# Mutating a nanobody against a molybdopterin synthase sulfur carrier subunit

A histidine, flanked in sequence by an aspartate and a glutamate, marked one strand of the target, the molybdopterin synthase sulfur carrier subunit from Aquabacterium. Nearby lay a leucine and a pair of phenylalanines. The binder was a 126-residue nanobody, mutated step by step, with each variant compared with the running best. All structures and changes in binding described here came from computation, and none was checked by experiment.

Target sequence: MITIRYFASLREKLGDGDALALHELGTPTVGGVREALMARSPLHAEALAARAGIRVSCDHELCDDAHAVTERAEVAFFPPVTGG

Starting nanobody: EVQLVESGGGLVQAGDSLRLSCTASGRTLDDYSVAWFRQAPGKEREFVSVILVDINIKDYADSVRGRFSISADSAKNTVYLQMNSLKPEDTAVYYCAVAGPDYINKEDLEDKVRHWGQGTQVTVSS

Computed backbone of the complex, before any changes:
């Protein structure tokens, strides 16, 4: 199972995380994960849309939607953070 | 005031490993992005790696990806850079740096650094 984590405002909206099987993905990439999650509800679709500026990591490393995923990957989504 | 102390540098041979440490005092590193930069003689300082300590999210320069690993130990207020498969091209002074808690692109990160360490020398001989 691919483990999904949500942080900050995404955690407040979507909870702590989700899980996906690799076979649920259209492509075996972070982009495929995003699309599969966006299909779960209107809230997921709005929160994870590419235009929302949401950052993504795979196995604790910042990446982009093209990054390949494995069946045991951990994919995290989090908003951009601005501090002083 | 944040103060940063790097340690772990030294002289090694190509293929060897080293682990650098960056220990902070004054403030917890959980509130910061903590990065390693390096500067070889006659070259510009370049980004090596960053960790967003609170959420444990990491990034690396392409030249070190797969060989270097950044991690944090919040209990010791310390960030580590594990450097494996070292090459002569890795020879540089390595600097620990802290920036705000922002998720900043590695290309912009140097301009956002608030505090630098004094640096630790790493020399890799062939």
């Amino acid at each position: 199972m691919i483990t999904i984590r949500y942080f900050a405002s995404l955690r407040e909206k979507l909870g702590d995380g989700d899980a996906l099987a690799l076979h649920e993905l259209g492509t075996p990439t972070v982009g495929g994960v995003r699309e599969a999650l966006m299909a779960r509800s209107p809230l997921h679709a709005e929160a994870l849309a590419a235009r929302a500026g949401i950052r993504v990591s795979c196995d604790h490393e910042l990446c982009d939607d093209a990054h390949a995923v494995t069946e045991r990957a951990e994919v995290a989504f989090f908003p951009p953070v601005t501090g002083g | 005031e944040v103060q940063l102390v790097e340690s772990g540098g030294g002289l090694v041979q190509a293929g060897d490993s080293l682990r650098l440490s960056c220990t902070a005092s004054g403030r917890t590193l959980d509130d910061y992005s903590v990065a390693w930069f390096r500067q070889a003689p006659g070259k510009e300082r370049e980004f090596v790696s960053v960790i967003l300590v609170d959420i444990n999210i990491k990034d690396y320069a392409d030249s070190v990806r797969g060989r270097f690993s950044i991690s944090a130990d919040s209990a010791k207020n310390t960030v580590y850079l594990q450097m494996n498969s070292l090459k002569p091209e890795d020879t540089a002074v390595y600097y620990c740096a802290v920036a705000g808690p922002d998720y900043i692109n590695k290309e912009d990160l140097e301009d956002k650094v608030r505090h630098w360490g004094q640096g630790t020398q790493v020399t890799v001989s062939s």

Residues were numbered sequentially along each chain, without an antibody numbering scheme. Mutations always refer to the binder.

## Step 1: K58T+D59K

K58T+D59K, in the binder's CDR2 loop, was expected to lower affinity for the target. The pair removed one positive charge and turned the neighbouring negative charge positive. Neither the starting design nor the variant settled into a reliable placement on the target, so contacts could not explain the loss. The starting design remained the running best.

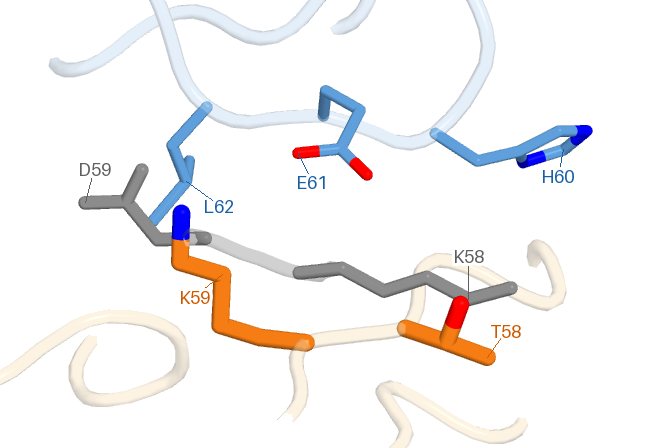
K58T+D59K near target His60, Glu61 and Leu62, with old side chains in gray, new ones in orange and target residues in blue. In every panel, a dashed line is a polar contact in that particular model; the description keeps to bonds found in a majority of the models.

## Step 2: N56Y

Between the running best and the N56Y variant, the better predicted binder was the running best. A small polar CDR2 side chain had become a large aromatic one, but the binding geometry stayed uncertain and offered no explanation. Asn56 was retained.

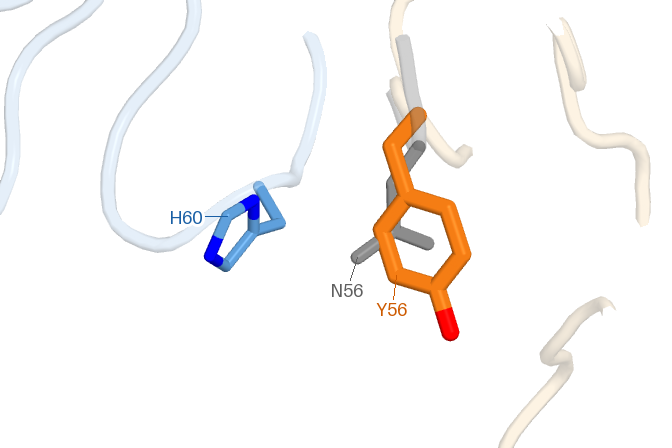
N56Y beside target His60.

## Step 3: I57Y

The I57Y variant's modelled grip on the target was looser than before. Tyrosine added bulk and a hydroxyl to CDR2, again without yielding an interface that could be interpreted. The binder kept Ile57.

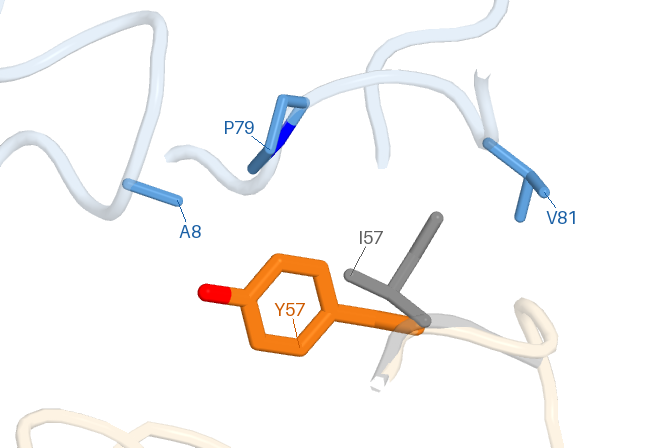
I57Y with target Ala8, Pro79 and Val81, the old binder overlaid on the new pose.

## Step 4: I55V+I57Y+Y103S

I55V+I57Y+Y103S was expected to weaken binding. It combined the previous tyrosine with smaller side chains at position 55 in CDR2 and position 103 in CDR3. No dependable contacts emerged, and all three mutations were dropped.

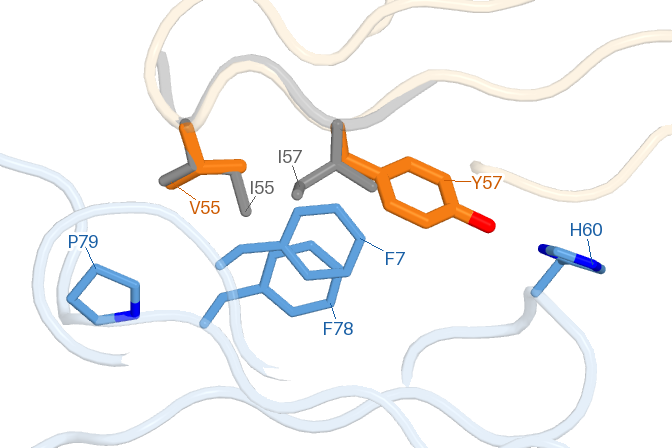
I55V and I57Y with target Phe7, His60, Phe78 and Pro79, the old binder overlaid on the new pose.

## Step 5: K58Y

Of the running best and the K58Y variant, the variant was predicted to bind better. Where the lysine version had no settled position, the tyrosine version docked in a defined way. The backbone of binder Tyr58 hydrogen-bonded to the backbones of target His60 and Leu62, much as neighbouring strands pair in a sheet. Tyr58 also lay against target His60 and Glu61 and hydrogen-bonded to the backbone of target Asp59.

Lysine has the same backbone groups, so the benefit presumably came from the ring, whose broad, rigid surface could steady the pairing. The K58Y variant became the running best.

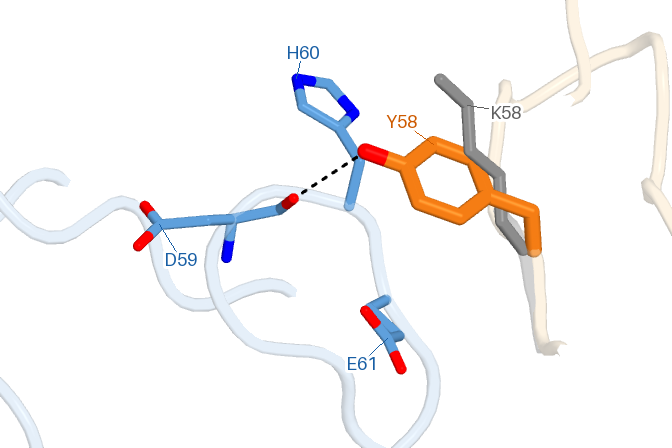
K58Y with target Asp59, His60 and Glu61.

## Step 6: I57Y

Tried on this new background, I57Y left the modelled grip far looser. Binder Ile57 had nestled among target Ser57, His60, Leu62 and Phe78, and with tyrosine the defined docking disappeared. That largely hydrophobic niche probably suited a compact, branched side chain and lacked room for a ring. Ile57 stayed.

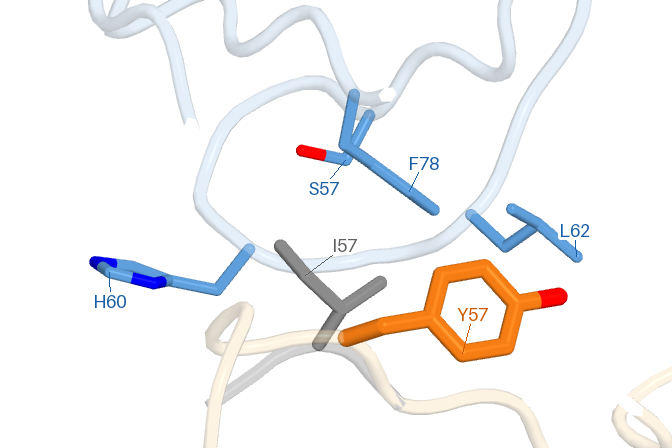
I57Y with target Ser57, His60, Leu62 and Phe78, the variant overlaid on the earlier design's pose.

## Step 7: Y58Q

Y58Q was expected to lower affinity. Tyrosine's backbone pairing and its contacts with target His60 and Glu61 gave way to an uncertain placement. Glutamine can form hydrogen bonds but, like lysine, is flexible and has no flat aromatic face, which supported the idea that the ring mattered. Tyr58 was kept.

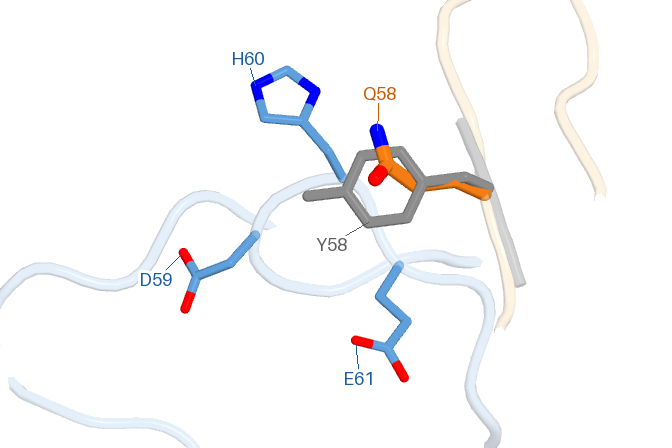
Y58Q with target Asp59, His60 and Glu61.

## Step 8: D59I

Against the D59I variant, the running best was the better predicted binder by a wide margin. Binder Asp59 had rested on target Leu62, close to the like charge of target Glu61. Isoleucine might have seemed suited to both neighbours, yet the variant lost its stable placement. The contacts did not explain this, although the position may have needed a small polar side chain. The mutation was discarded.

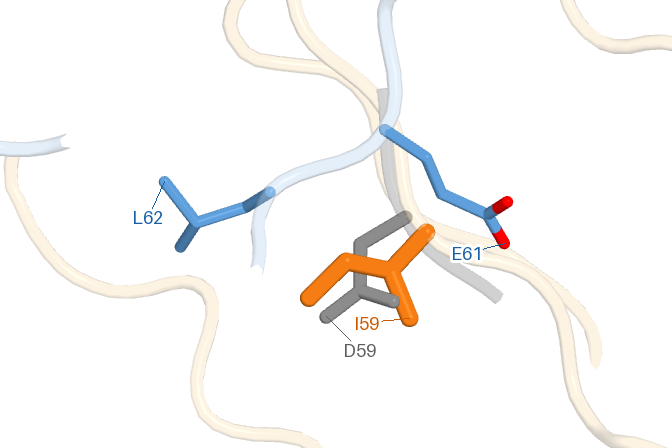
D59I with target Glu61 and Leu62.

## Step 9: I57Q+Y58T

The I57Q+Y58T variant's computed hold on the target was much weaker than before. It put a polar amide where isoleucine had met target Leu62 and Phe78, and removed the ring beside target His60 and Glu61. No reliable docking remained. Either change could have been responsible, and neither was carried forward.

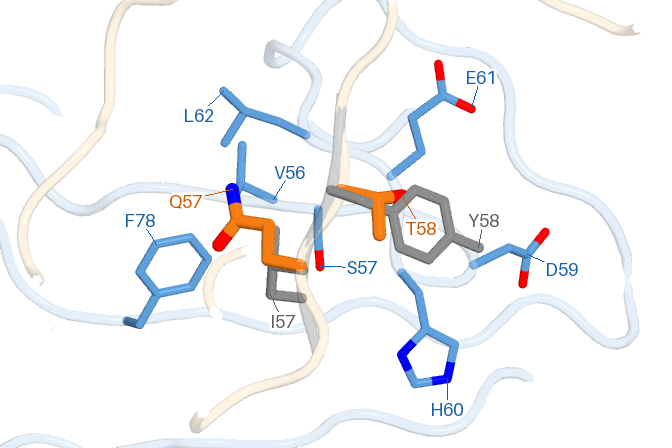
I57Q+Y58T with target Val56, Ser57, Asp59, His60, Glu61, Leu62 and Phe78, the variant overlaid on the earlier design's pose.

## Step 10: L52I+I55N+N56F

L52I+I55N+N56F was expected to reduce affinity sharply. In the running best, binder Leu52 had grazed target Phe78, Ile55 had leaned on target Phe7 and Phe78, and the backbone of Asn56 had hydrogen-bonded to target His60. The variant had no well-defined interface. A polar asparagine facing aromatic rings was a plausible cause, but the three mutations could not be separated. All were dropped.

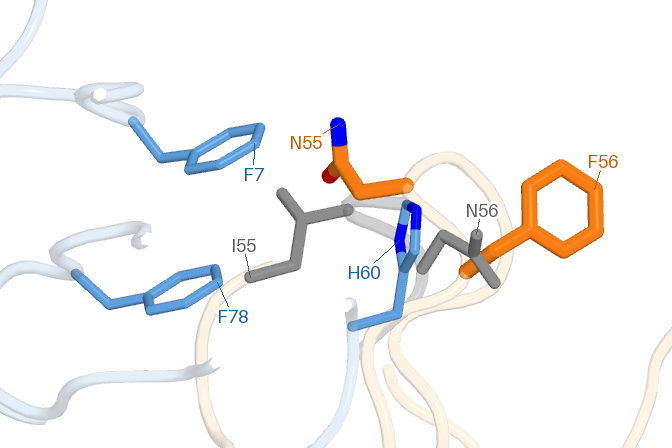
I55N and N56F with target Phe7, His60 and Phe78.

## Step 11: Y103S

Between the running best and the Y103S variant, neither was predicted to bind appreciably better. Binder Tyr103 had hydrogen-bonded to the backbone of Gly84, the target's last residue, whereas serine only brushed target Val81. That bond to a probably mobile tail appeared to be worth little. The running best was unchanged.

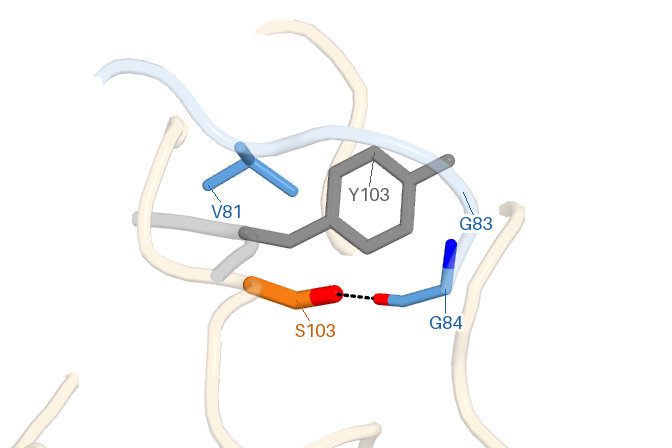
Y103S with target Val81, Gly83 and Gly84.

## Step 12: Y58W+Y103N

The modelled grip of Y58W+Y103N was about as tight as before. Binder Trp58 preserved the backbone pairing with target His60 and Leu62 and still covered His60 and Glu61, but lacked the hydrogen bond to target Asp59. Binder Asn103 gave up the bond to target Gly84 and made no lasting contact.

Although the mutations came together, the result suggested that an aromatic surface at position 58 counted for more than tyrosine's hydroxyl. With no gain, both tyrosines stayed.

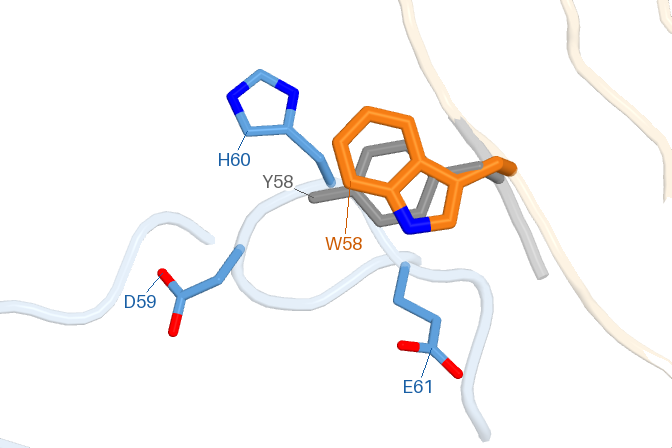
Y58W with target Asp59, His60 and Glu61.

## Step 13: I55T

I55T was expected to lower affinity for the target. Binder Ile55 had sat against target Phe7 and Phe78, while the threonine variant found no dependable position. Threonine keeps isoleucine's branching but is shorter and polar, so it probably covered those rings less well. The smaller valine and polar asparagine had also appeared only in losing combinations. Ile55 was retained.

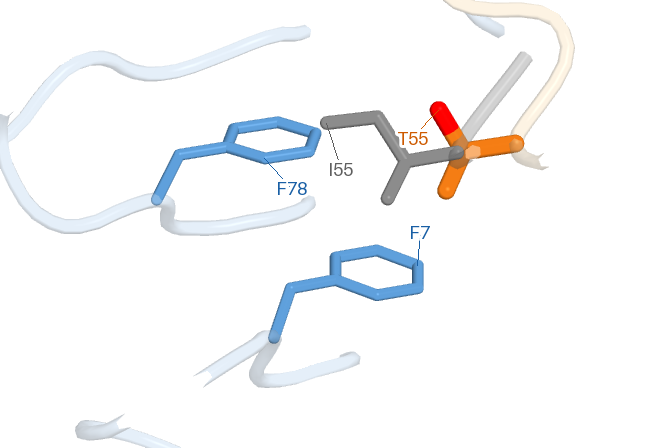
I55T with target Phe7 and Phe78.

## Step 14: Y103R

Of the running best and the Y103R variant, the predictions preferred the variant. Like tyrosine, binder Arg103 hydrogen-bonded to the backbone of target Gly84, but it also lay along Val81 and Gly84. Its long side chain may have followed the tail more closely than tyrosine, serine or asparagine could. A positive charge could also suit the end of a chain, though no salt bridge was seen. Y103R joined the running best.

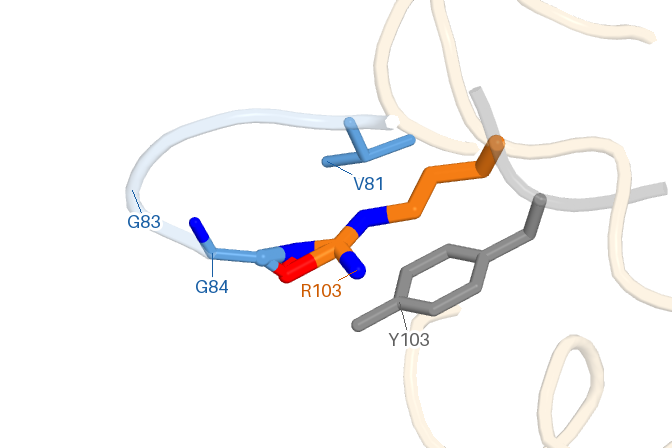
Y103R with target Val81, Gly83 and Gly84.

## Step 15: L52I+D102Y

The L52I+D102Y variant's computed grip was tighter than before. Binder Ile52 pressed on target Phe78, which leucine had only skimmed. In CDR3, Asp102 had contacted target Val81, whereas Tyr102 lay against target Ala8 and Phe78. Elsewhere, binder Ile57 gained contact with target Phe7, and binder Ile104 with Phe78.

The two loops thus appeared to close around the target's phenylalanines, where nonpolar surface is a natural match. Neither mutation was tested alone, so the credit belonged to the pair, and both were carried forward.

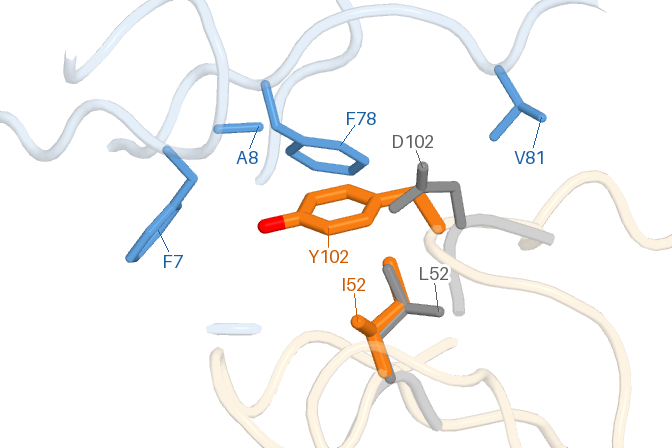
L52I+D102Y with target Phe7, Ala8, Phe78 and Val81.

## Step 16: I57F

I57F was expected to lower affinity greatly. Binder Ile57 had fitted against target Phe7, Ser57 and Phe78, and phenylalanine left the docking unresolved. Since this ring had no hydroxyl, polarity alone was unlikely to explain the earlier losses with tyrosine. The niche seemed to demand isoleucine's shape as well as its hydrophobicity, and Ile57 stayed.

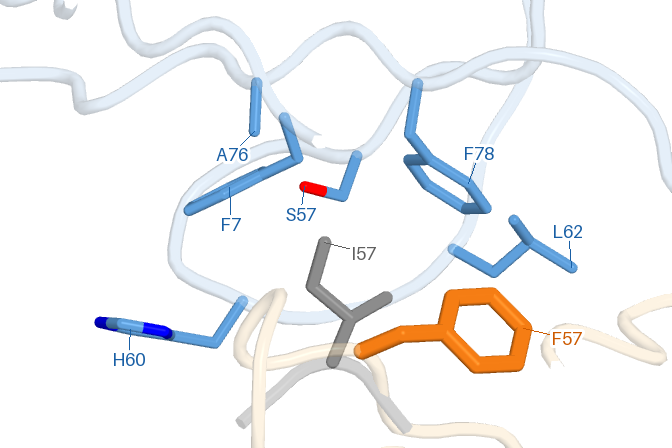
I57F with target Phe7, Ser57, His60, Leu62, Ala76 and Phe78, the variant overlaid on the earlier design's pose.

## Step 17: D59N+E110G+R114Q

Between the running best and D59N+E110G+R114Q, the variant was by far the better predicted binder. Binder Asn59 kept aspartate's contact with target Leu62 without placing a negative charge beside target Glu61. Unlike isoleucine or lysine, it also preserved aspartate's size and shape.

In CDR3, neither Glu110 nor Gly110 touched the target consistently, and Gln114 lost arginine's faint contact with target Gly84. Meanwhile binder Ile104 came against target Arg55, and binder Asp108 formed a salt bridge with it. Relieved repulsion and a rearranged CDR3 could both have contributed, but no variant separated them. All three mutations were kept.

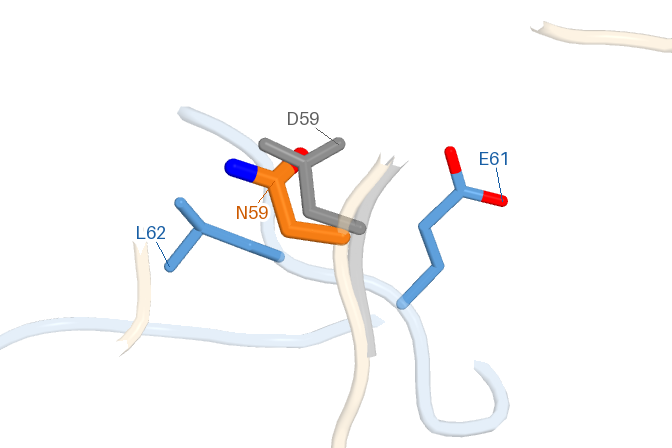
D59N with target Glu61 and Leu62.

## The resulting design

The step 17 variant was the overall best, carrying L52I+K58Y+D59N+D102Y+Y103R+E110G+R114Q. It was predicted to bind far better than the starting design, through a well-defined interface.

Final nanobody: EVQLVESGGGLVQAGDSLRLSCTASGRTLDDYSVAWFRQAPGKEREFVSVIIVDINIYNYADSVRGRFSISADSAKNTVYLQMNSLKPEDTAVYYCAVAGPYRINKEDLGDKVQHWGQGTQVTVSS

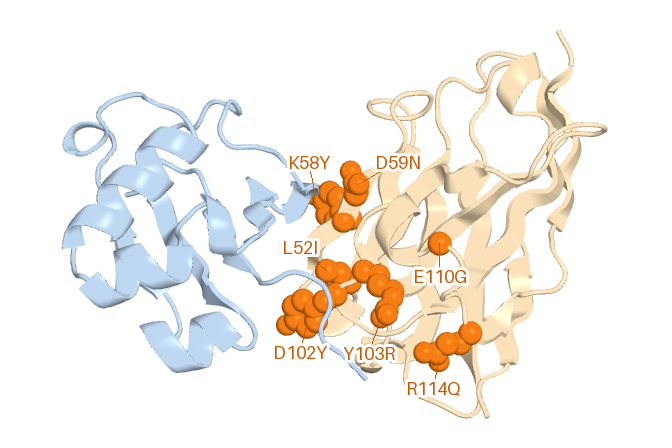
The whole final complex, with the target in pale blue, the binder in pale orange and side chains that differ from the start as orange spheres.

## What this target wanted from a binder

The predictions favored backbone pairing with the target strand at His60 and Leu62, supported by an aromatic residue at binder position 58, either tyrosine or apparently tryptophan. Beside it they favored a small, neutral, polar residue at position 59, though asparagine was tested only in combination.

They also favored hydrophobic cover for target Phe7 and Phe78, supplied by binder Ile52, Ile55, Ile57, Tyr102 and Ile104. Around this core, binder Arg103 rested on target Val81, although its bond to Gly84 did not persist in the final model. Opposite charges met where binder Asp108 paired with target Arg55 and framework Arg65 with target Glu61, but neither salt bridge was tested directly.

The predictions argued against rings at binder position 57, smaller or polar residues at 55, lysine or glutamine at 58, and isoleucine at 59. More tentatively, they disfavored large aromatics at 56 and a negative charge next to target Glu61.